Client: An arginine on my target lies against a phenylalanine of my nanobody and hydrogen-bonds to its backbone. The target is a blue (type 1) copper domain-containing protein from Egicoccus halophilus, possibly just one domain.

Target: MLVVLGILAAGTAGCSGTGATDAHVMMSGELRFEPTTMEIPAGGTVTWRNDGQRPHTVTAIDRERDATGAFDSGEIIGTGTFSHTFDTPGTYVYHCEFHGRSEMVGIIEVTP

Starting nanobody: EVQLQASGGGLVQPGGSLRLSCAASGIIIIADETSWYRQAPGKQREVVATIDVFGDTDYQDSVEGRFTISRDMAKNTVYLQMNSLKPEDTAVYFCNAKGFFDRDIEYWGQGTQVTVSS

The two are predicted to dock like this:
């Protein structure tokens, strides 16, 4: 039996090549985005997955903490997901509209 | 408990370069703003360079063009590249971060000594 395929598949996040990236963020019942910060290349896609304990949103915000409209999942319940592809380099700060005051905030750094 | 660790100081000759590092330990924090300060003996602590969560930077006039603040989000580390160092840059350098939700919440690191002398 070959365990090598499992190990190779487990080489998921850290050793990606260039080009499109499929990155994942968990939204937890501890009111956190995990990981809280992430760096991806332009053209990369991030998928947020709810762990089923609490409803959440993934809502881009500006310096005044107002929604920008750059992305907004709406309410994610149960084990629902939301994906967004980032084409433009820059820093994207986002929060959960329900739990922003509890520091449920994340950052996506999109590199050129 | 969050603590900042400043490192990278040392003794250099005038015209030399150093890179300081500020890394958070403990739990991960989101800082609205991270700054480098310096304090020379007998003087008040002064801000040298600042970078905010969106990557915008600001510099004290005396270091602009010579110092560059930058960050590595993957390492949760902020850097200060100091080029063309002068004797007046001699000081203890400290890093500071202000909390994203409440800027009155501040975190300080222990300082690192930079000495510029021939």

Consultant: That is target Arg65, numbering each chain sequentially rather than by an antibody scheme. Every structure, gain, loss and tie here is a computational estimate, not a measurement.

Client: What does p.Val53Leu do in CDR2?

Consultant: Predicted affinity holds about level. The pose shifts, but leucine rests on target Val93 and Ile107 as valine does, so the extra carbon seems to add little. Valine stays.

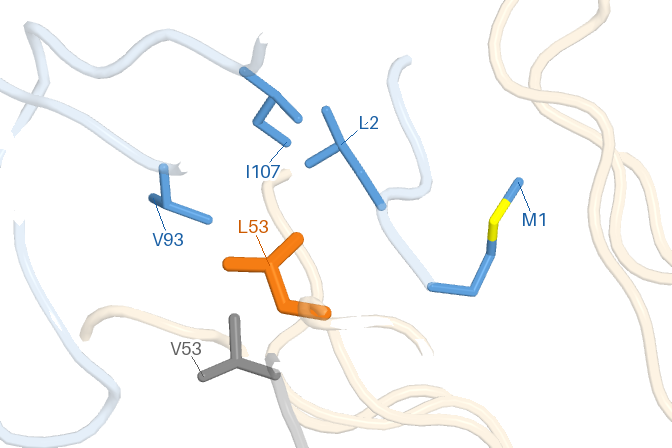
The p.Val53Leu change near target Val93 and Ile107, with the old side chain gray, the new orange and target residues blue. The close-ups each come from a single predicted structure, whose polar contacts are dashed; some don't hold up in repeat predictions, and the text doesn't count them.

Client: And p.Asp56Gln/p.Phe100Tyr/p.Phe101Asn, across CDR2 and CDR3?

Consultant: The calculation has no real preference, so the starting design stays. Gln56 replaces a salt bridge to target Arg63 with a hydrogen bond and packing. Tyr100 loses target Val93, while Asn101 leaves target Val105 and hydrogen-bonds to Arg65 and the target backbone at Gly100 and Arg101. Gains and losses may cancel.

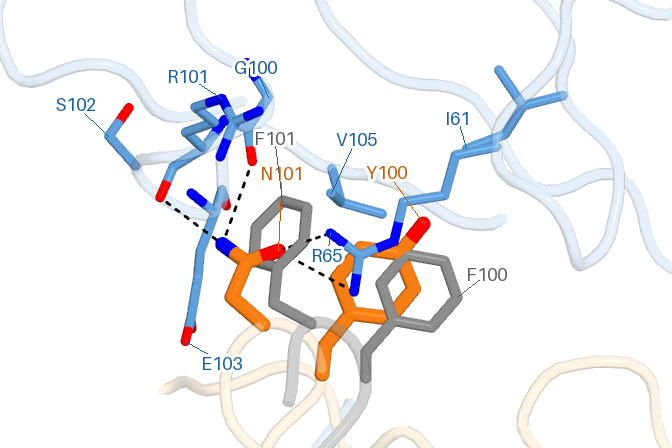
The p.Phe100Tyr/p.Phe101Asn changes beside target Arg65, Gly100, Arg101 and Val105.

Client: How does p.Val53Ala/p.Phe54Pro/p.Phe100Ala fare?

Consultant: Predicted affinity falls. No reliable pose emerges, so the new contacts are unknown. All the original side chains touch target Val93, and shrinking them together plausibly strips away hydrophobic packing.

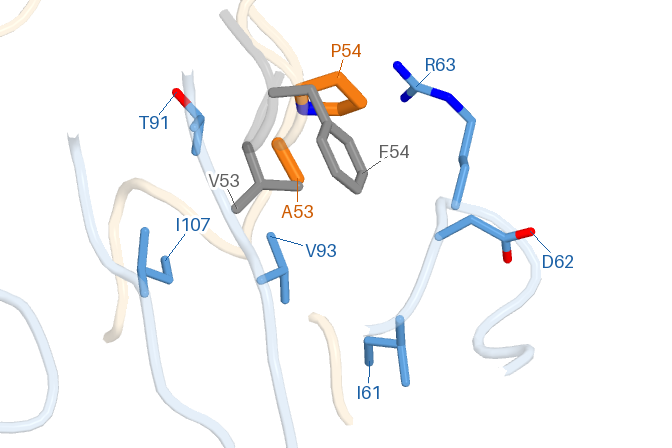
The p.Val53Ala/p.Phe54Pro changes laid onto the earlier pose, near target Arg63, Val93 and Ile107.

Client: What about p.Ile29Phe/p.Asp32Ser/p.Phe100Leu?

Consultant: It ties with the start by the score and is not kept. CDR1 positions 29 and 32 have no steady contact before or after. Leu100 retains only target Val105, but binder Phe101 now leans on target Arg65, perhaps compensating.

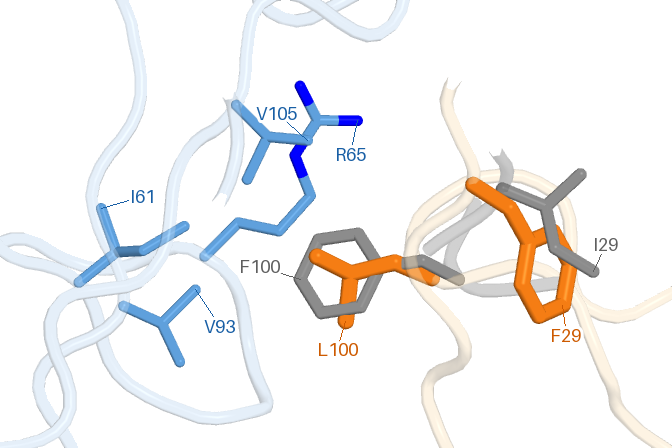
The p.Ile29Phe/p.Phe100Leu changes, with target Arg65, Val93 and Val105.

Client: And p.Phe101Tyr alone?

Consultant: Predicted affinity rises, making this the best design so far. Phenylalanine lies against target Glu103 and Val105. Tyrosine keeps Val105, adds target Arg65, Gly100 and Arg101, hydrogen-bonds to His95 and makes a backbone hydrogen bond with Glu103. A ring with a hydroxyl apparently suits this partly polar spot.

As the pose shifts, binder Ile28 gains a backbone hydrogen bond to target Thr36, and binder Ile30 reaches target Gly106 and Ile107. Framework Arg71 loses its hydrogen bond to target Thr91.

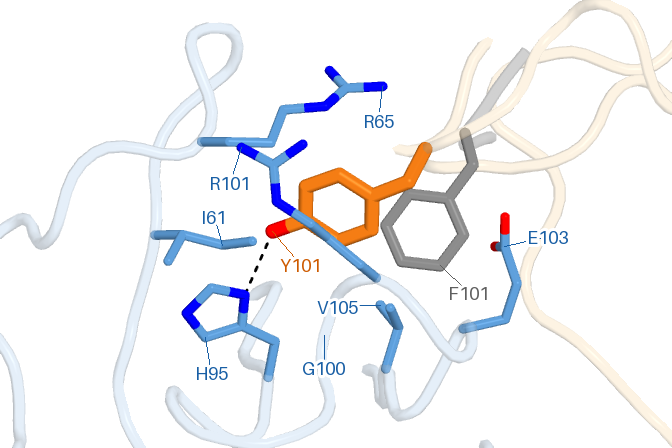
The p.Phe101Tyr change among target Arg65, His95, Glu103 and Val105.

Client: With Tyr101 carried forward, what does p.Ala31Ile do in CDR1?

Consultant: The calculation disfavors it. Alanine has no steady contact, and isoleucine only grazes target Met1, Leu2 and Val3. The shifted binder regains target Thr91 but loses the Thr36 bond and a salt bridge from its own Asp32 to target Arg65, apparently a poor exchange.

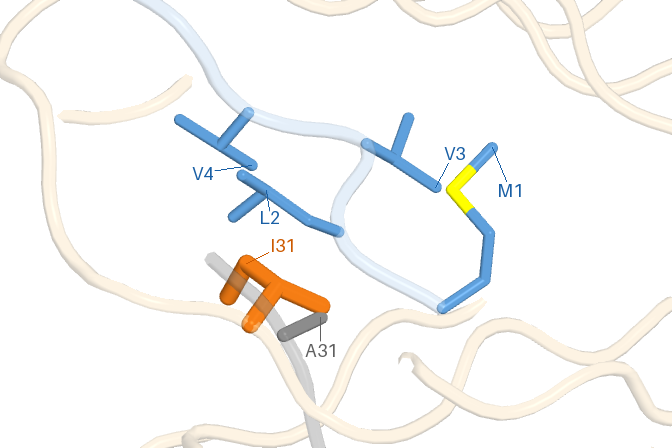
The p.Ala31Ile change near target Met1, Leu2 and Val3, with the old binder laid onto the new pose.

Client: What comes of p.Asp32Ala/p.Phe100Leu/p.Tyr101Phe?

Consultant: It is inferior by the score. Ala32 cannot pair with target Arg65, Leu100 only brushes the surface where phenylalanine covers target Ile61, Arg65, Val93 and Val105, and Phe101 lacks the bond to target His95. Any of these could contribute.

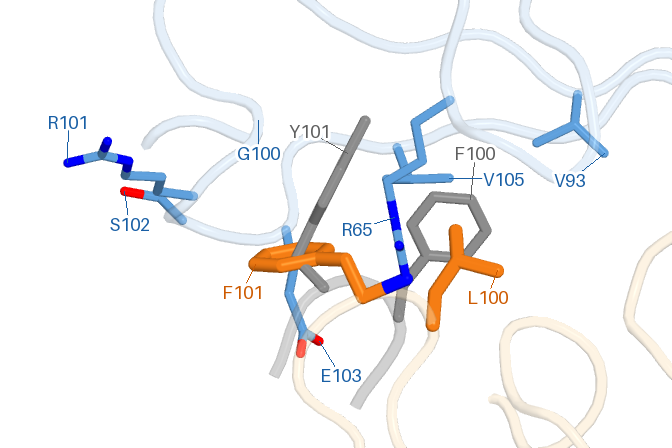
The p.Phe100Leu/p.Tyr101Phe changes near target Arg65, Val93, Glu103 and Val105.

Client: And p.Ile30Val, in CDR1?

Consultant: This is favored by the calculation and joins Tyr101 in the best design so far. Valine keeps target Val105, Gly106 and Ile107, with Thr36 dropping out in this comparison. The pose shifts, and the smaller branched side chain may settle more easily against that strand.

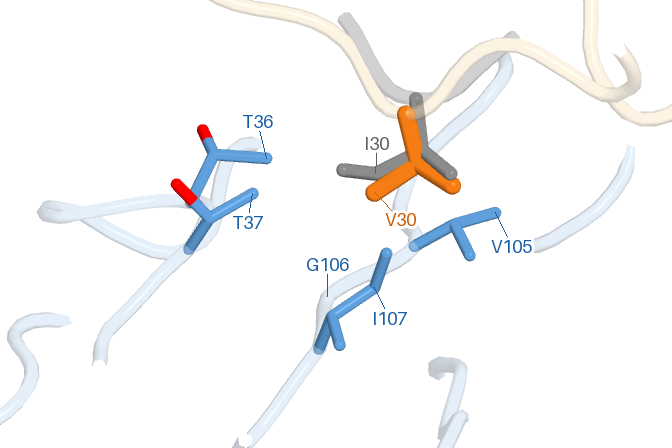
The p.Ile30Val change against target Val105, Gly106 and Ile107.

Client: How about p.Val30Leu/p.Asp32Ala/p.Asp58Glu?

Consultant: Predicted affinity falls sharply. Leu30 touches the same strand residues, and position 58 in CDR2 stays out of steady contact. Ala32 gives up target Arg65, and the binder also loses its bond to target Thr36 and Arg71's salt bridge to target Glu109. Those polar losses may matter, but no single change can be blamed.

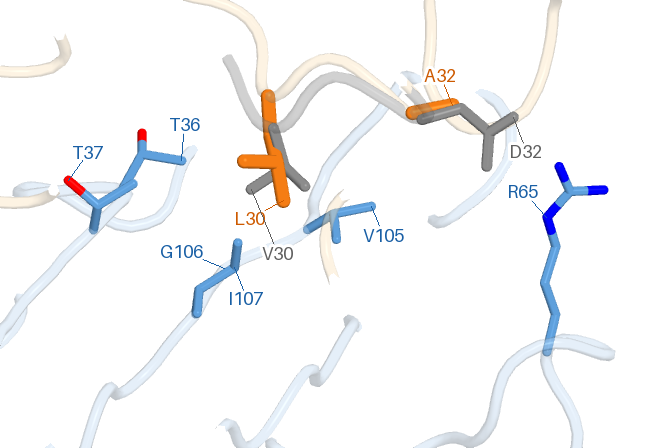
The p.Val30Leu/p.Asp32Ala changes, with target Arg65, Val105, Gly106 and Ile107.

Client: What happens with p.Asp32Ser/p.Gly99Pro/p.Phe100Leu?

Consultant: The combination is disfavored by the calculation. In CDR3, Pro99 meets target Glu103 more fully than glycine does, but Leu100 loses target Ile61 and Val93 despite keeping its backbone bonds. Ser32 forfeits the salt bridge, and binder Val30 slips off target Val105 and Gly106.

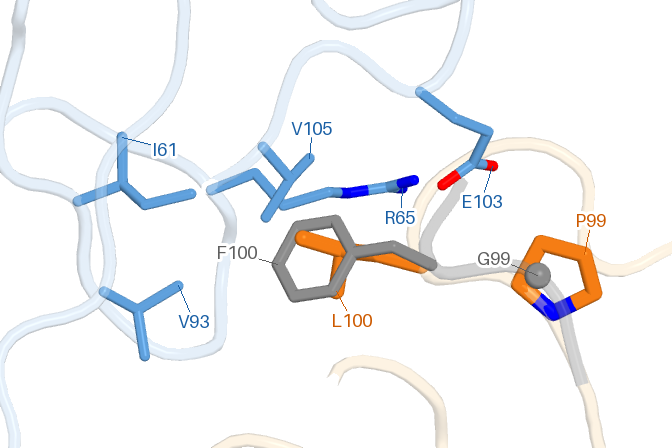
The p.Gly99Pro/p.Phe100Leu changes near target Ile61, Val93 and Glu103.

Client: And p.Ala31Ile/p.Glu33Asp/p.Gly99Arg?

Consultant: It is superior by the score, so all three enter the best design so far. Ile31 now rests on target Leu2, Arg99 lies against target Glu103, and position 33 still has no steady contact. The added packing may outweigh binder Arg103 moving near the like-charged target Arg65. Since p.Ala31Ile alone is disfavored in an earlier design, its effect may depend on its neighbors, but this round cannot assign credit.

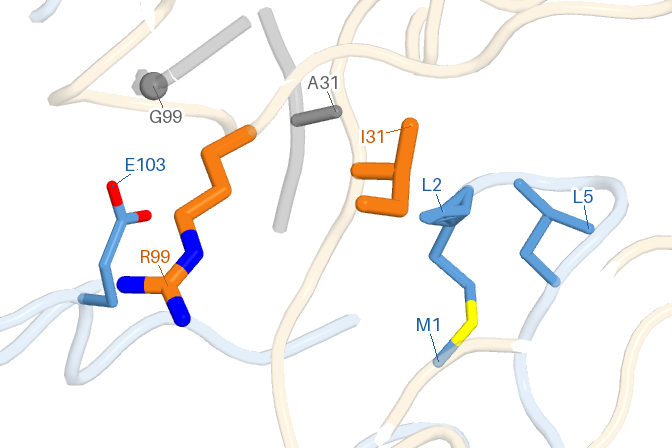
The p.Ala31Ile/p.Gly99Arg changes beside target Leu2 and Glu103.

Client: From there, what does p.Ile29Gln do?

Consultant: Predicted affinity falls. Binder Ile29 by now touches target Arg32 and Glu103, whereas glutamine keeps only Glu103. The binder also loses Asp32's salt bridge and Phe100's backbone bond to target Glu103. A nonpolar side chain may better suit the carbon stems of those charged target residues.

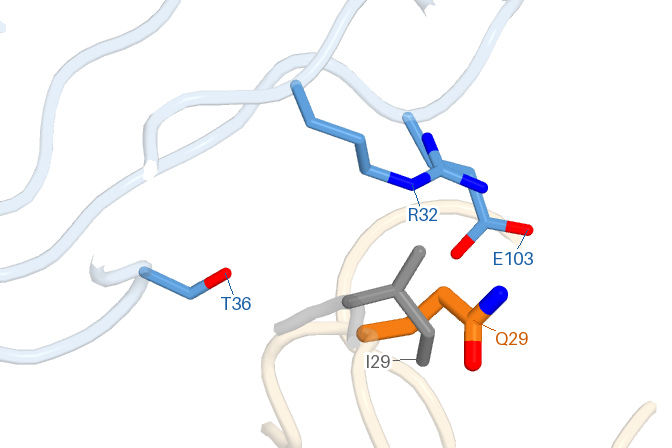
The p.Ile29Gln change near target Arg32 and Glu103.

Client: And p.Ile29Leu?

Consultant: By the score, it is about even. Leucine keeps both target Arg32 and Glu103, consistent with that nonpolar preference, although the same Phe100 backbone bond goes. Ile29 stays.

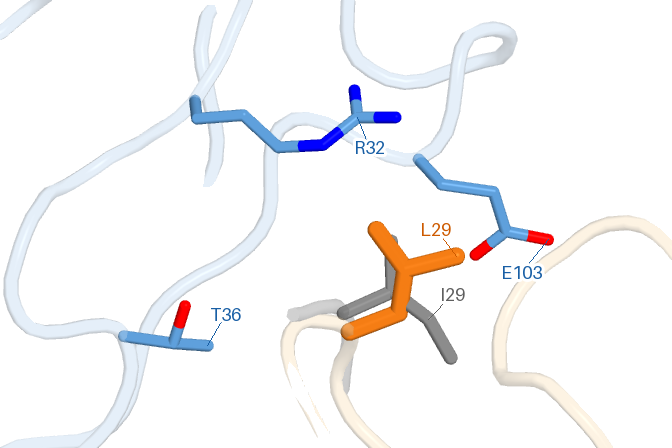
The p.Ile29Leu change, with target Arg32, Thr36 and Glu103.

Client: What about its neighbor, p.Ile28Phe?

Consultant: The calculation disfavors it. The ring lies on target Arg32, but the backbone bond to target Thr36 disappears, along with binder Val30's contact with target Gly106 and binder Asp32's salt bridge. The added bulk probably displaces CDR1.

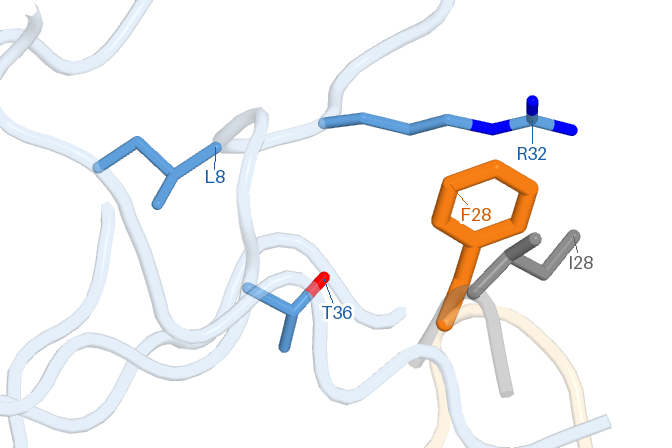
The p.Ile28Phe change near target Leu8, Arg32 and Thr36.

Client: How does p.Asp32Val/p.Asp52Tyr/p.Tyr101Phe compare?

Consultant: It is far inferior by the score. Val32 and Tyr52 abandon the salt bridges to target Arg65 and Arg63 and find no steady replacement. Phe101 touches target His95 but has no hydroxyl to bond with it. Lost charge pairing is a plausible cause, though it is not isolated.

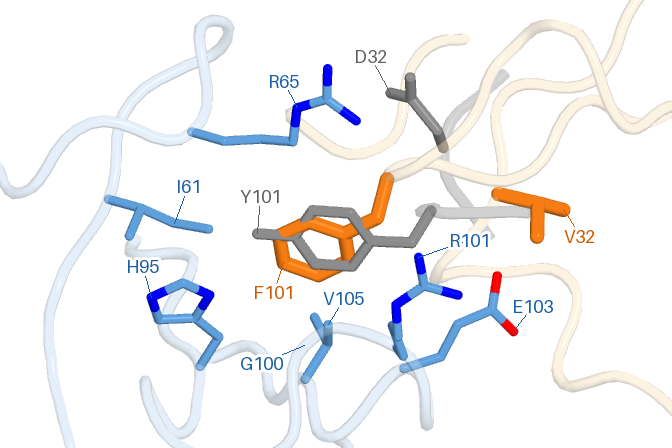
The p.Asp32Val/p.Tyr101Phe changes near target Ile61, Arg65, His95 and Val105.

Client: And p.Ile31Val?

Consultant: Predicted affinity falls. Valine leaves target Leu2 for Thr36 and Ile107, while binder Ile28 loses its backbone bond and binder Val30 loses target Val105 and Gly106. The loop seems to reseat at those neighbors' expense.

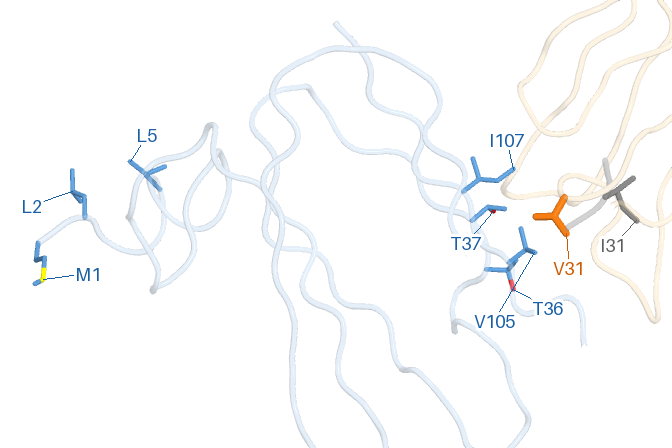
The p.Ile31Val change, with target Leu2, Thr36 and Ile107.

Client: What does p.Asp32Glu do?

Consultant: Glutamate is inferior by the score. Both acids form a salt bridge with target Arg65, so the contacts do not explain it. The longer side chain may require a less favorable pose.

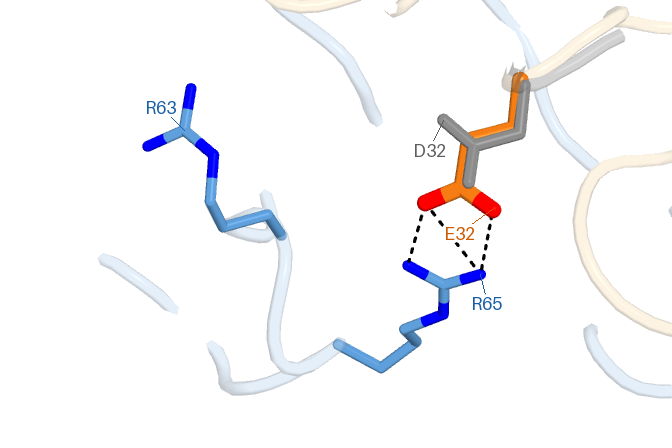
The p.Asp32Glu change beside target Arg63 and Arg65.

Client: And p.Val30Ile in this background?

Consultant: Predicted affinity falls steeply. Valine here touches target Thr36, Val105, Gly106 and Ile107, and isoleucine loses Gly106. Binder Ile28 and Phe100 lose their backbone bonds to target Thr36 and Glu103, although Arg99 gains a salt bridge to the latter. One extra carbon seems enough to unsettle a close fit.

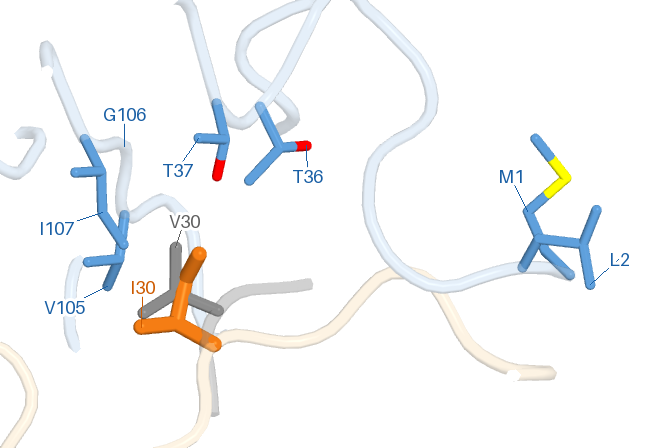
The p.Val30Ile change against target Thr36, Val105, Gly106 and Ile107.

Client: Which design is best overall?

Consultant: The one carrying p.Ile30Val/p.Ala31Ile/p.Glu33Asp/p.Gly99Arg/p.Phe101Tyr. It is far superior to the start by the score, and its interface is predicted with confidence.

Final nanobody: EVQLQASGGGLVQPGGSLRLSCAASGIIIVIDDTSWYRQAPGKQREVVATIDVFGDTDYQDSVEGRFTISRDMAKNTVYLQMNSLKPEDTAVYFCNAKRFYDRDIEYWGQGTQVTVSS

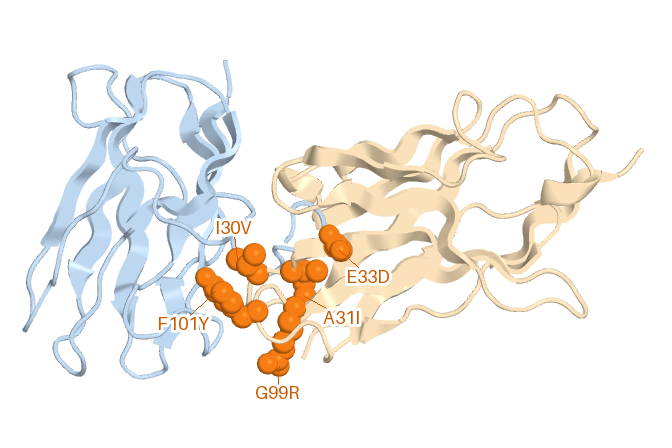
The whole final complex, target pale blue and binder pale orange, with side chains that differ from the start as orange spheres.

Client: So what does this target want from a binder?

Consultant: The predictions most clearly favor tyrosine at binder position 101, bonding to target His95, and compact valine at 30, against the target strand from Val105 to Ile107. Single changes also favor aspartate over glutamate at 32, facing target Arg65, and isoleucine or leucine over glutamine at 29. In the final setting, isoleucine is preferred to phenylalanine at 28 and to valine at 31.

Valine or leucine serves at binder position 53. With less certainty, since they change only in combinations, the predictions support Phe54 and Phe100 over target Val93, Asp52 beside target Arg63, and Arg99 against target Glu103.

They argue against stripping the acids that face the target's arginines, shrinking several hydrophobic side chains together, or adding bulk at 28 or 30. A new contact is not enough by itself: several disfavored variants gain a salt bridge from binder Arg99 while losing backbone hydrogen bonds to target Thr36 or Glu103. The predictions favor side chains that let CDR1 and CDR3 stay seated together.